# A nanobody against a Flavobacterium transcriptional regulator

The starting nanobody sat against a largely helical surface of a Flavobacterium transcriptional regulator, using all three CDRs and part of its framework. All structures and binding effects described here were computed, not measured.

Target sequence, possibly one domain of the protein: MSPLSHFYAKAATDDLNPSHMSLYLALFQTWSINRCQNPISIYRDDIMQLSKIASPATYHKCIKELHNKGYIKYQPSFNPFKSSQVDILIRKTK

Starting nanobody: QVQLQESGGGLVQAGGSLRLSCAASGSISSNAIWGWYRQAPGKQREFVAISFIDLAFYAGSVKGRFTISRDNAKNTVYLQMNSLEPEDTAVYYCNVIQGPSEYWGQGTQVTVSA

A model of the two together, with the target as the first chain:
């Protein structure tokens, strides 16, 4: 059972588009690098590059929707030189 | 119904390279998530690499050394493993997730000797 099974099942129900999927997978990689521990620290431009989201407007829409729909807990920084914090909200689908 | 078949595992000396393949039988969506995972003796299965559309994502321990790629016409995903280390020794599993369904291969053993 992969750690992404819950995500994909929920994503189909929530009608997520490829940008949401790409964004979540970029965050998942960051979380994995952080020894699979929450929270992860992120900078928008790094995550946009990893997910190939070219527009900041699309990025903000997608990350906010992932938060609102329960995929992540997103705590943005209002300071562009400081990281935002994200929790990956992982559930087993069994 | 999808079945996955891994190949390309084996014994290699440290510093060497291997290329794993995983062929799928059946229809795979262009939006499917293909992945490679591994399980070393006495350890939990861990994420290695993911392919999604034109994106690839890697575990920190393999980034820069491993490359995931796929050939949609052949329903096949690959894992090119370079600069192998003894710590890469594990059974490597192919995974596909599409819609509500998740599929796994049987695994292929990779052993890296000092």

Numbering runs sequentially along each chain, without an antibody scheme. In CDR2, Ile50, Phe52, Leu55 and Phe57 covered a patch around target Leu25, while Asp54 paired with target Lys52. Ile33 of CDR1 and Ile97 of CDR3 lay against target Tyr8. Nanobody Tyr37, Glu102 and Trp104 met the target's N-terminal end, and framework Phe47 rested on target Phe28 and Ser32.

## CDR2 and the neighboring loops

The first mutant, phenylalanine 52 to leucine with glutamine 98 to tyrosine, scored far below the starting baseline. Phe52 had packed against target Met21 and Leu25, whereas Gln98 had only grazed target Tyr8. The mutant could not be placed reliably. Losing the ring from a hydrophobic patch was a plausible cause, although neither mutation was tested alone.

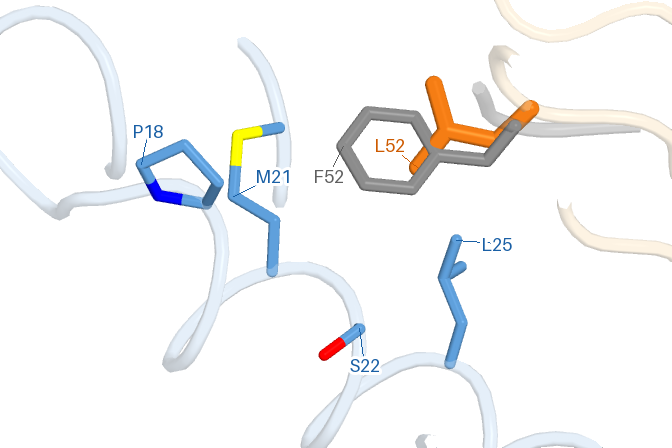
Phenylalanine 52 to leucine, with the old side chain in gray, the new one in orange, and target Pro18, Met21, Ser22 and Leu25 in blue. In every panel, a dashed line is a polar contact in that particular model; the description keeps to bonds found in a majority of the models.

Aspartate 54 to glutamate was predicted to be tolerated, scoring about level with the baseline, and was not kept. The longer side chain retained the charge, but the salt bridge to target Lys52 dwindled to a glancing contact. That suggested the ion pair contributed little.

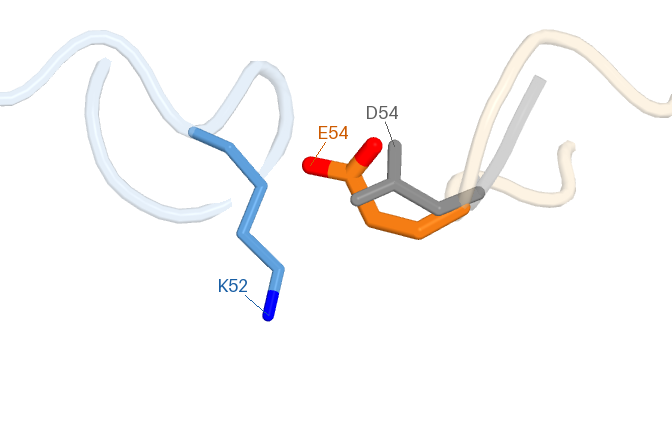
Aspartate 54 to glutamate beside target Lys52.

Asparagine 31 to lysine with phenylalanine 52 to serine gave a far poorer predicted binder, with no dependable binding mode. Asn31 had made a backbone hydrogen bond to target Tyr8, which lysine could in principle preserve. Suspicion therefore fell more on the small, polar serine, ill suited to covering target Met21 and Leu25.

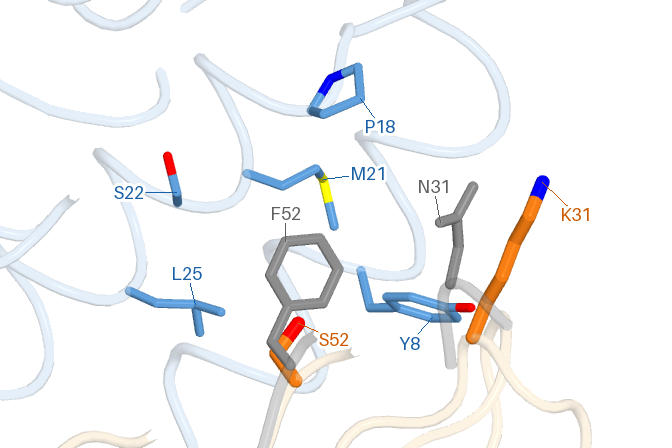
Asparagine 31 to lysine and phenylalanine 52 to serine, with target Tyr8, Met21 and Leu25.

## CDR3 and the target's N-terminal helix

Glutamate 102 to phenylalanine was predicted to be severely damaging. The glutamate had hydrogen-bonded to target Ser2 and Ser5, and no convincing complex emerged without it. A carboxylate suits serine hydroxyls at the start of a helix, and a bulky nonpolar ring probably could not replace it.

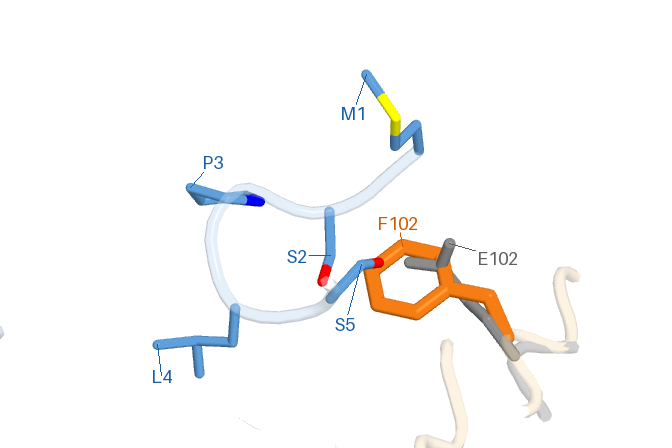
Glutamate 102 to phenylalanine, overlaid on the baseline pose, with target Met1 through Ser5.

Isoleucine 97 to asparagine scored above the starting design and became the baseline. Isoleucine had touched target Leu4 and Tyr8, while asparagine kept only Tyr8. Elsewhere, framework Gly60 gained a backbone hydrogen bond to target Ser32. Removing a β-branched side chain may have let the whole nanobody settle more comfortably.

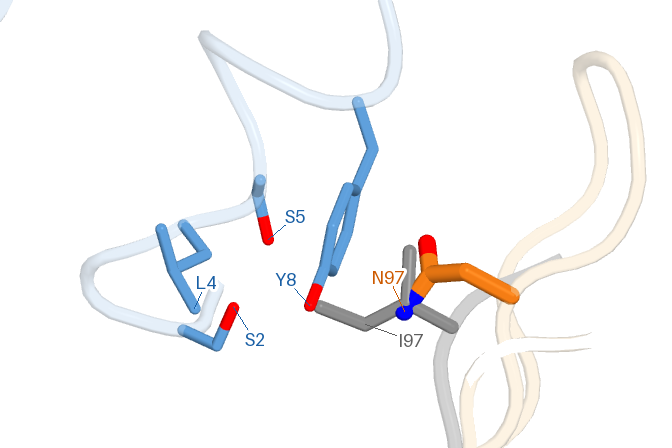
Isoleucine 97 to asparagine among target Ser2, Leu4, Ser5 and Tyr8.

## The surface around target Leu4, Tyr8 and Leu25

Combining isoleucine 50 to serine with tyrosine 58 to lysine was predicted to destabilize the complex greatly. Ile50 had bridged target Leu4 and Leu25, and Tyr58 had formed a backbone hydrogen bond to target Gln29. The mutant's placement was uncertain, but a hydroxyl between two leucines seemed a poor exchange for hydrocarbon.

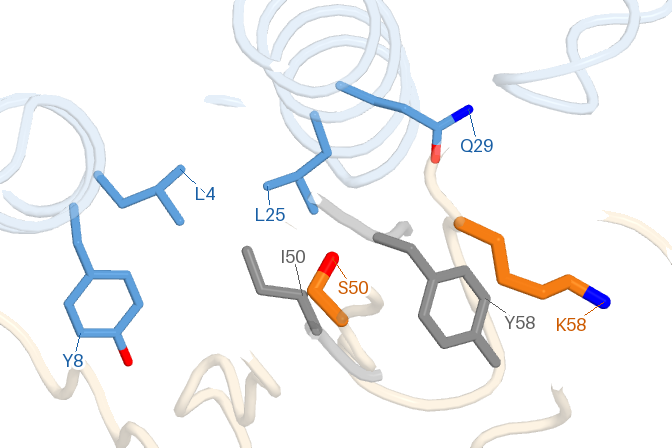
Isoleucine 50 to serine and tyrosine 58 to lysine, with target Leu4, Tyr8, Leu25 and Gln29.

Phenylalanine 52 to tryptophan with leucine 55 to tyrosine was far inferior by the score. In this baseline, Phe52 fitted among target Pro18, Met21, Ser22 and Leu25, and Leu55 against target Ser22, Ser51 and Lys52. Enlarging both may have overcrowded the site, though there was no trustworthy model to confirm it.

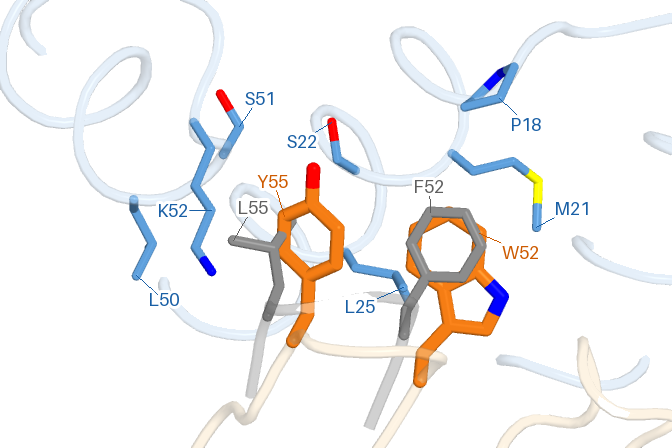
Phenylalanine 52 to tryptophan and leucine 55 to tyrosine, with target Pro18, Met21, Ser22, Leu25, Ser51 and Lys52.

Isoleucine 50 to valine with asparagine 97 to tryptophan also scored far below the baseline and left the binding mode unresolved. Valine shortened the side chain that had reached target Leu4 and Leu25, while tryptophan put a large indole where asparagine had met target Tyr8. The latter, more drastic change was the likelier culprit.

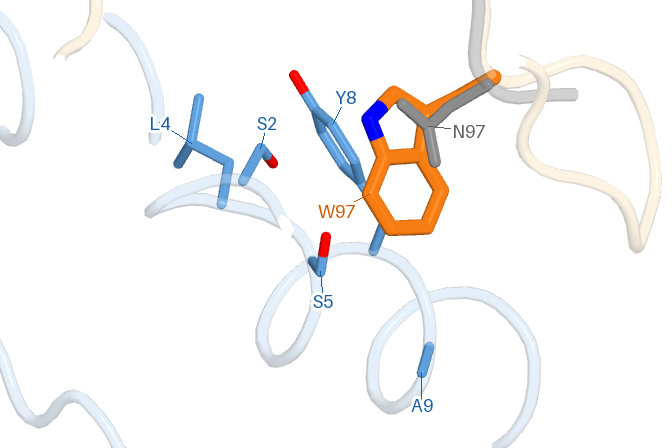
Asparagine 97 to tryptophan, overlaid on the baseline pose, with target Leu4, Ser5, Tyr8 and Ala9.

Asparagine 97 to alanine with serine 101 to arginine was predicted to be advantageous, and both were carried forward. Ala97 still touched target Tyr8, and position 101 made no lasting contact before or after. Nearby, nanobody Pro100 now packed against target Ala12, and Glu102 against target Ser5 and Tyr8. The smaller residue may have let CDR3 approach the helix, but an indirect contribution from arginine could not be excluded.

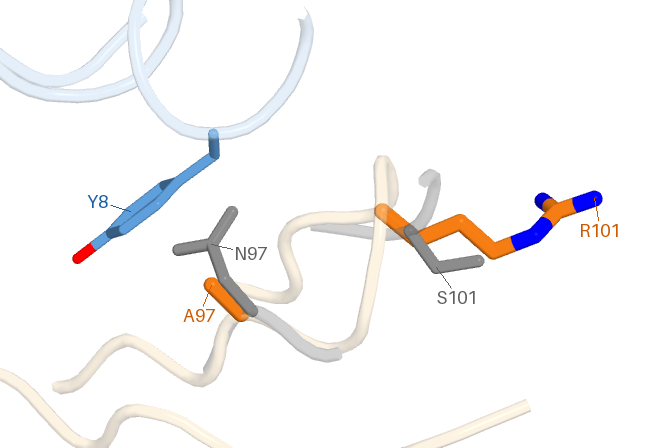
Asparagine 97 to alanine and serine 101 to arginine, with target Tyr8.

## Contacts along the target's helices

Phenylalanine 57 to leucine with glycine 99 to alanine made a much poorer predicted binder. Leu57 kept target Leu25 and Gln29 but no longer reached Ala26. Gly99 had brushed target Tyr8 and Ala12, and alanine brushed only the latter. Nanobody Trp104 picked up target Met1, but the Asp54 salt bridge, Gly60 hydrogen bond and Pro100 packing all disappeared, suggesting a wider shift that either mutation could have caused.

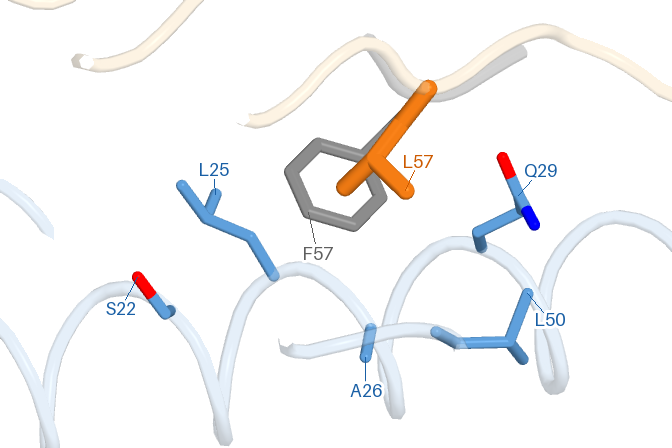
Phenylalanine 57 to leucine among target Ser22, Leu25, Ala26, Gln29 and Leu50.

Aspartate 54 to glutamate with phenylalanine 57 to asparagine was predicted to be highly damaging, and no reliable complex was obtained. Asp54 had paired with target Lys52, but glutamate had been tolerated there in the starting design. This pointed to position 57, where a short amide presumably could not replace a ring spanning target Leu25, Ala26 and Gln29.

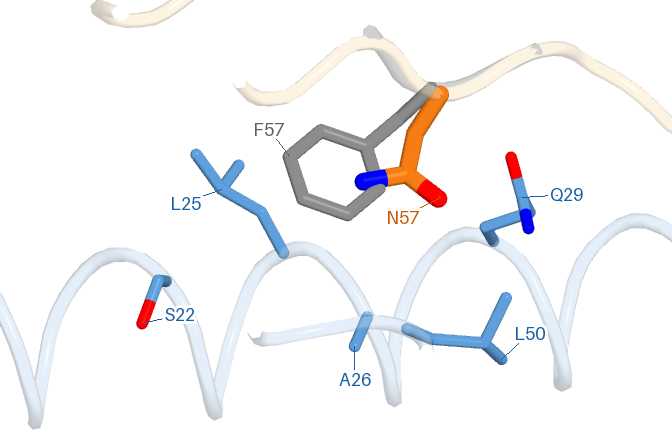
Phenylalanine 57 to asparagine, overlaid on the baseline pose, with target Leu25, Ala26 and Gln29.

Alanine 97 to isoleucine, restoring the original residue, scored far below the baseline. Isoleucine regained target Leu4 alongside Tyr8, and nanobody Asn31, Ile33 and Ile50 recovered their early contacts with target Tyr8, Leu25 and Phe28, respectively. In exchange, Phe52 lost target Pro18, Gly60 lost target Ser32, and Pro100 lost target Ala12. This single mutation isolated the preference for alanine over isoleucine, which apparently propped the nanobody in a less favorable orientation.

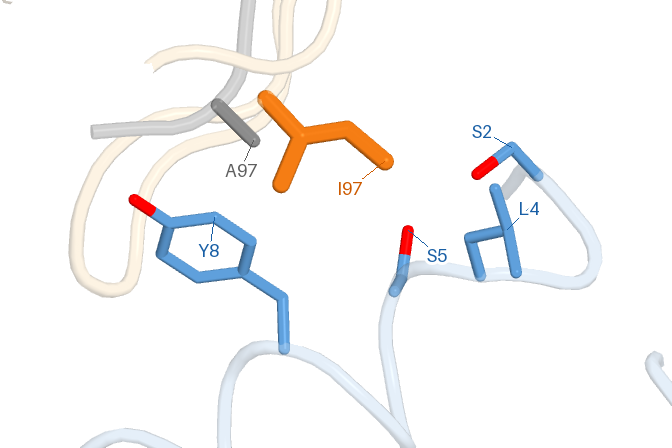
Alanine 97 to isoleucine among target Ser2, Leu4, Ser5 and Tyr8.

The mutant with isoleucine 33 to leucine and tyrosine 58 to leucine was greatly inferior by the score. Nanobody Leu33 added target Leu4 and Leu25 to the existing Tyr8 contact, Asp54 gained a backbone hydrogen bond to target Lys52, and Phe57 reached target Leu50. However, the backbone hydrogen bonds from positions 58 and 60 to target Gln29 and Ser32 were lost. The extra packing may have come at the cost of loosening that edge.

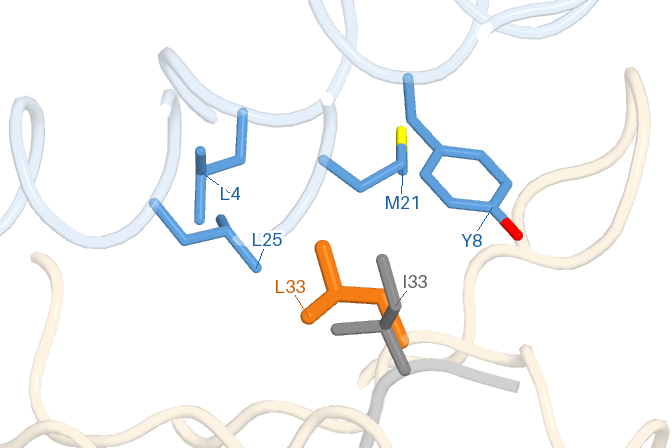
Isoleucine 33 to leucine among target Leu4, Tyr8, Met21 and Leu25.

## CDR2 between target Ser22, Gln29 and Lys52

Leucine 55 to arginine with phenylalanine 57 to glutamine was predicted to destabilize the complex severely, leaving no well-defined arrangement. Leu55 had lain against target Ser22, Ser51 and Lys52, so arginine may have been repelled by the lysine. Glutamine also removed the aromatic cover over target Leu25, Ala26 and Gln29.

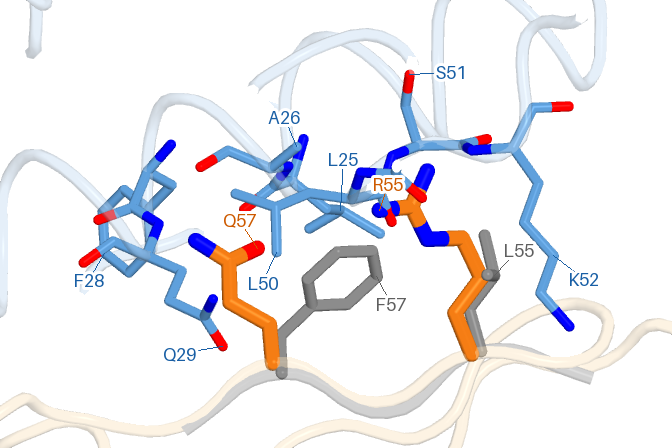
Leucine 55 to arginine and phenylalanine 57 to glutamine, overlaid on the baseline pose, with target Leu25, Ala26, Gln29, Ser51 and Lys52.

Isoleucine 50 to leucine with tyrosine 58 to phenylalanine scored about the same as the baseline and was not adopted. Leu50 kept target Leu4 but lost Leu25, while Phe58 preserved the backbone hydrogen bond to target Gln29, so the tyrosine hydroxyl seemed dispensable. The bond from Gly60 to target Ser32 also vanished, suggesting that its loss alone did not explain the earlier setbacks.

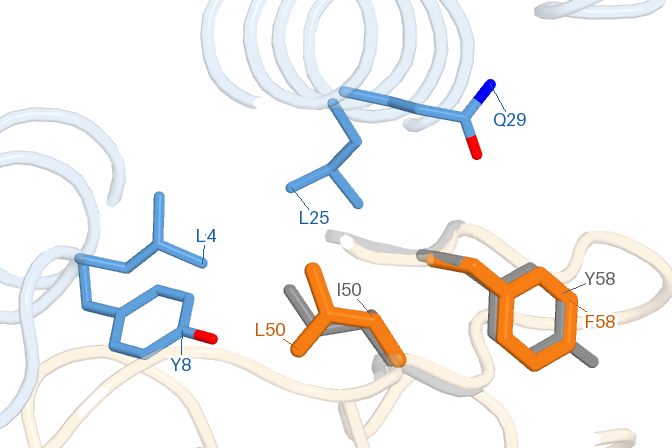
Isoleucine 50 to leucine and tyrosine 58 to phenylalanine, with target Leu4, Tyr8, Leu25 and Gln29.

Phenylalanine 52 to tryptophan with phenylalanine 57 to histidine produced a far poorer predicted binder that could not be positioned with confidence. The two phenyl rings had shared target Leu25 and together reached from Pro18 to Gln29. Both replacements were aromatic, so ring size or polarity probably mattered too.

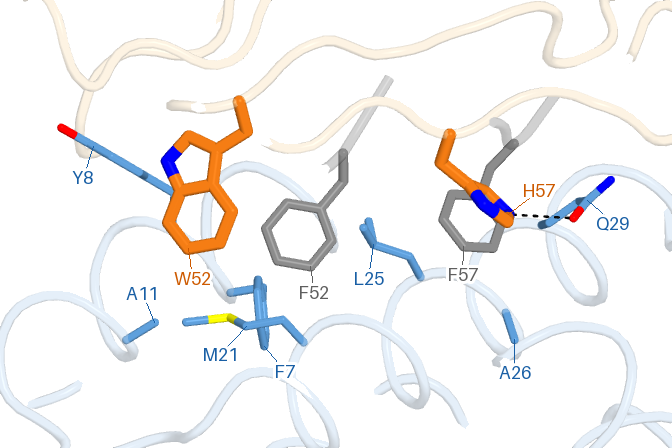
Phenylalanine 52 to tryptophan and phenylalanine 57 to histidine, with target Tyr8, Met21, Leu25, Ala26 and Gln29.

Leucine 55 to methionine with alanine 56 to asparagine was superior by the score and became the baseline. Met55 kept the contacts with target Ser22, Ser51 and Lys52, and Asn56, like alanine, only skimmed target Gln29. Asp54 now packed against target Lys52 as well as pairing with it. Flexible methionine may have eased that fit, but the contacts explained little, and the two mutations were not separated.

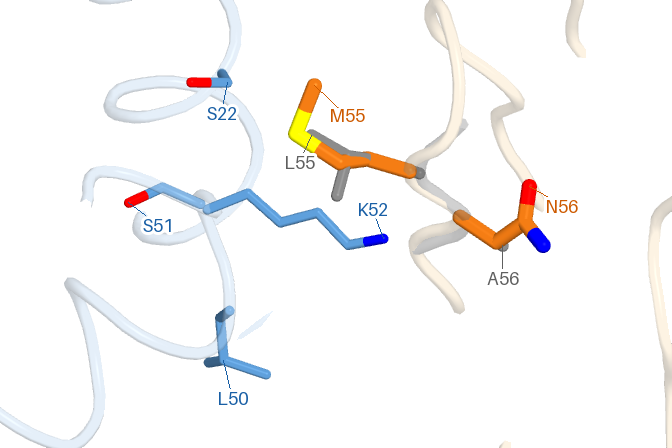
Leucine 55 to methionine and alanine 56 to asparagine, with target Ser22, Leu50, Ser51 and Lys52.

## The interface as a whole

That last mutant was the best design overall. It carried Met55, Asn56, Ala97 and Arg101, scored far above the start, and had a confidently predicted interface.

Final nanobody: QVQLQESGGGLVQAGGSLRLSCAASGSISSNAIWGWYRQAPGKQREFVAISFIDMNFYAGSVKGRFTISRDNAKNTVYLQMNSLEPEDTAVYYCNVAQGPREYWGQGTQVTVSA

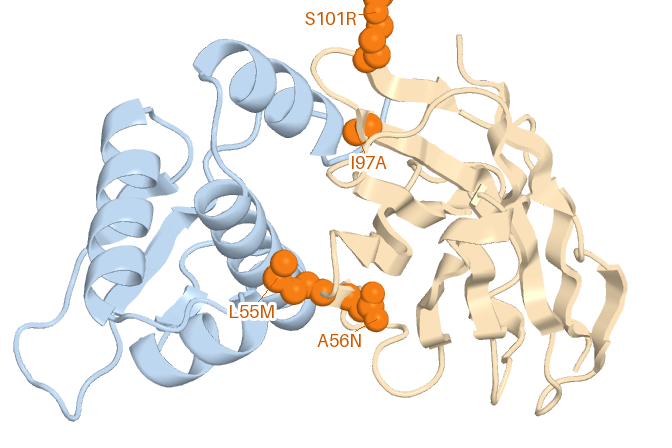
The final complex, with the target in pale blue, the nanobody in pale orange, and side chains that differ from the start as orange spheres.

The predictions favored a hydrophobic CDR2 face around target Leu25, with phenylalanines at 52 and 57, isoleucine or leucine at 50, and methionine or leucine at 55. Every mutant that replaced either phenylalanine fared much worse, although each carried a second mutation. At the edges, either acidic residue served at 54, and tyrosine or phenylalanine at 58 kept the backbone bond to target Gln29. Framework Tyr37, Phe47 and Trp104 retained their contacts, and Lys63 met target Ile33, but none was varied.

Against the target's N-terminal helix, the predictions favored a small residue at 97 beside target Tyr8, and a hydrogen-bonding glutamate at 102 beside target Ser5. They argued against bulk at 97, a nonpolar ring at 102, and polar or oversized replacements in the hydrophobic face of CDR2. Extra local packing was no sure gain, particularly when it disturbed how the rest of the nanobody sat.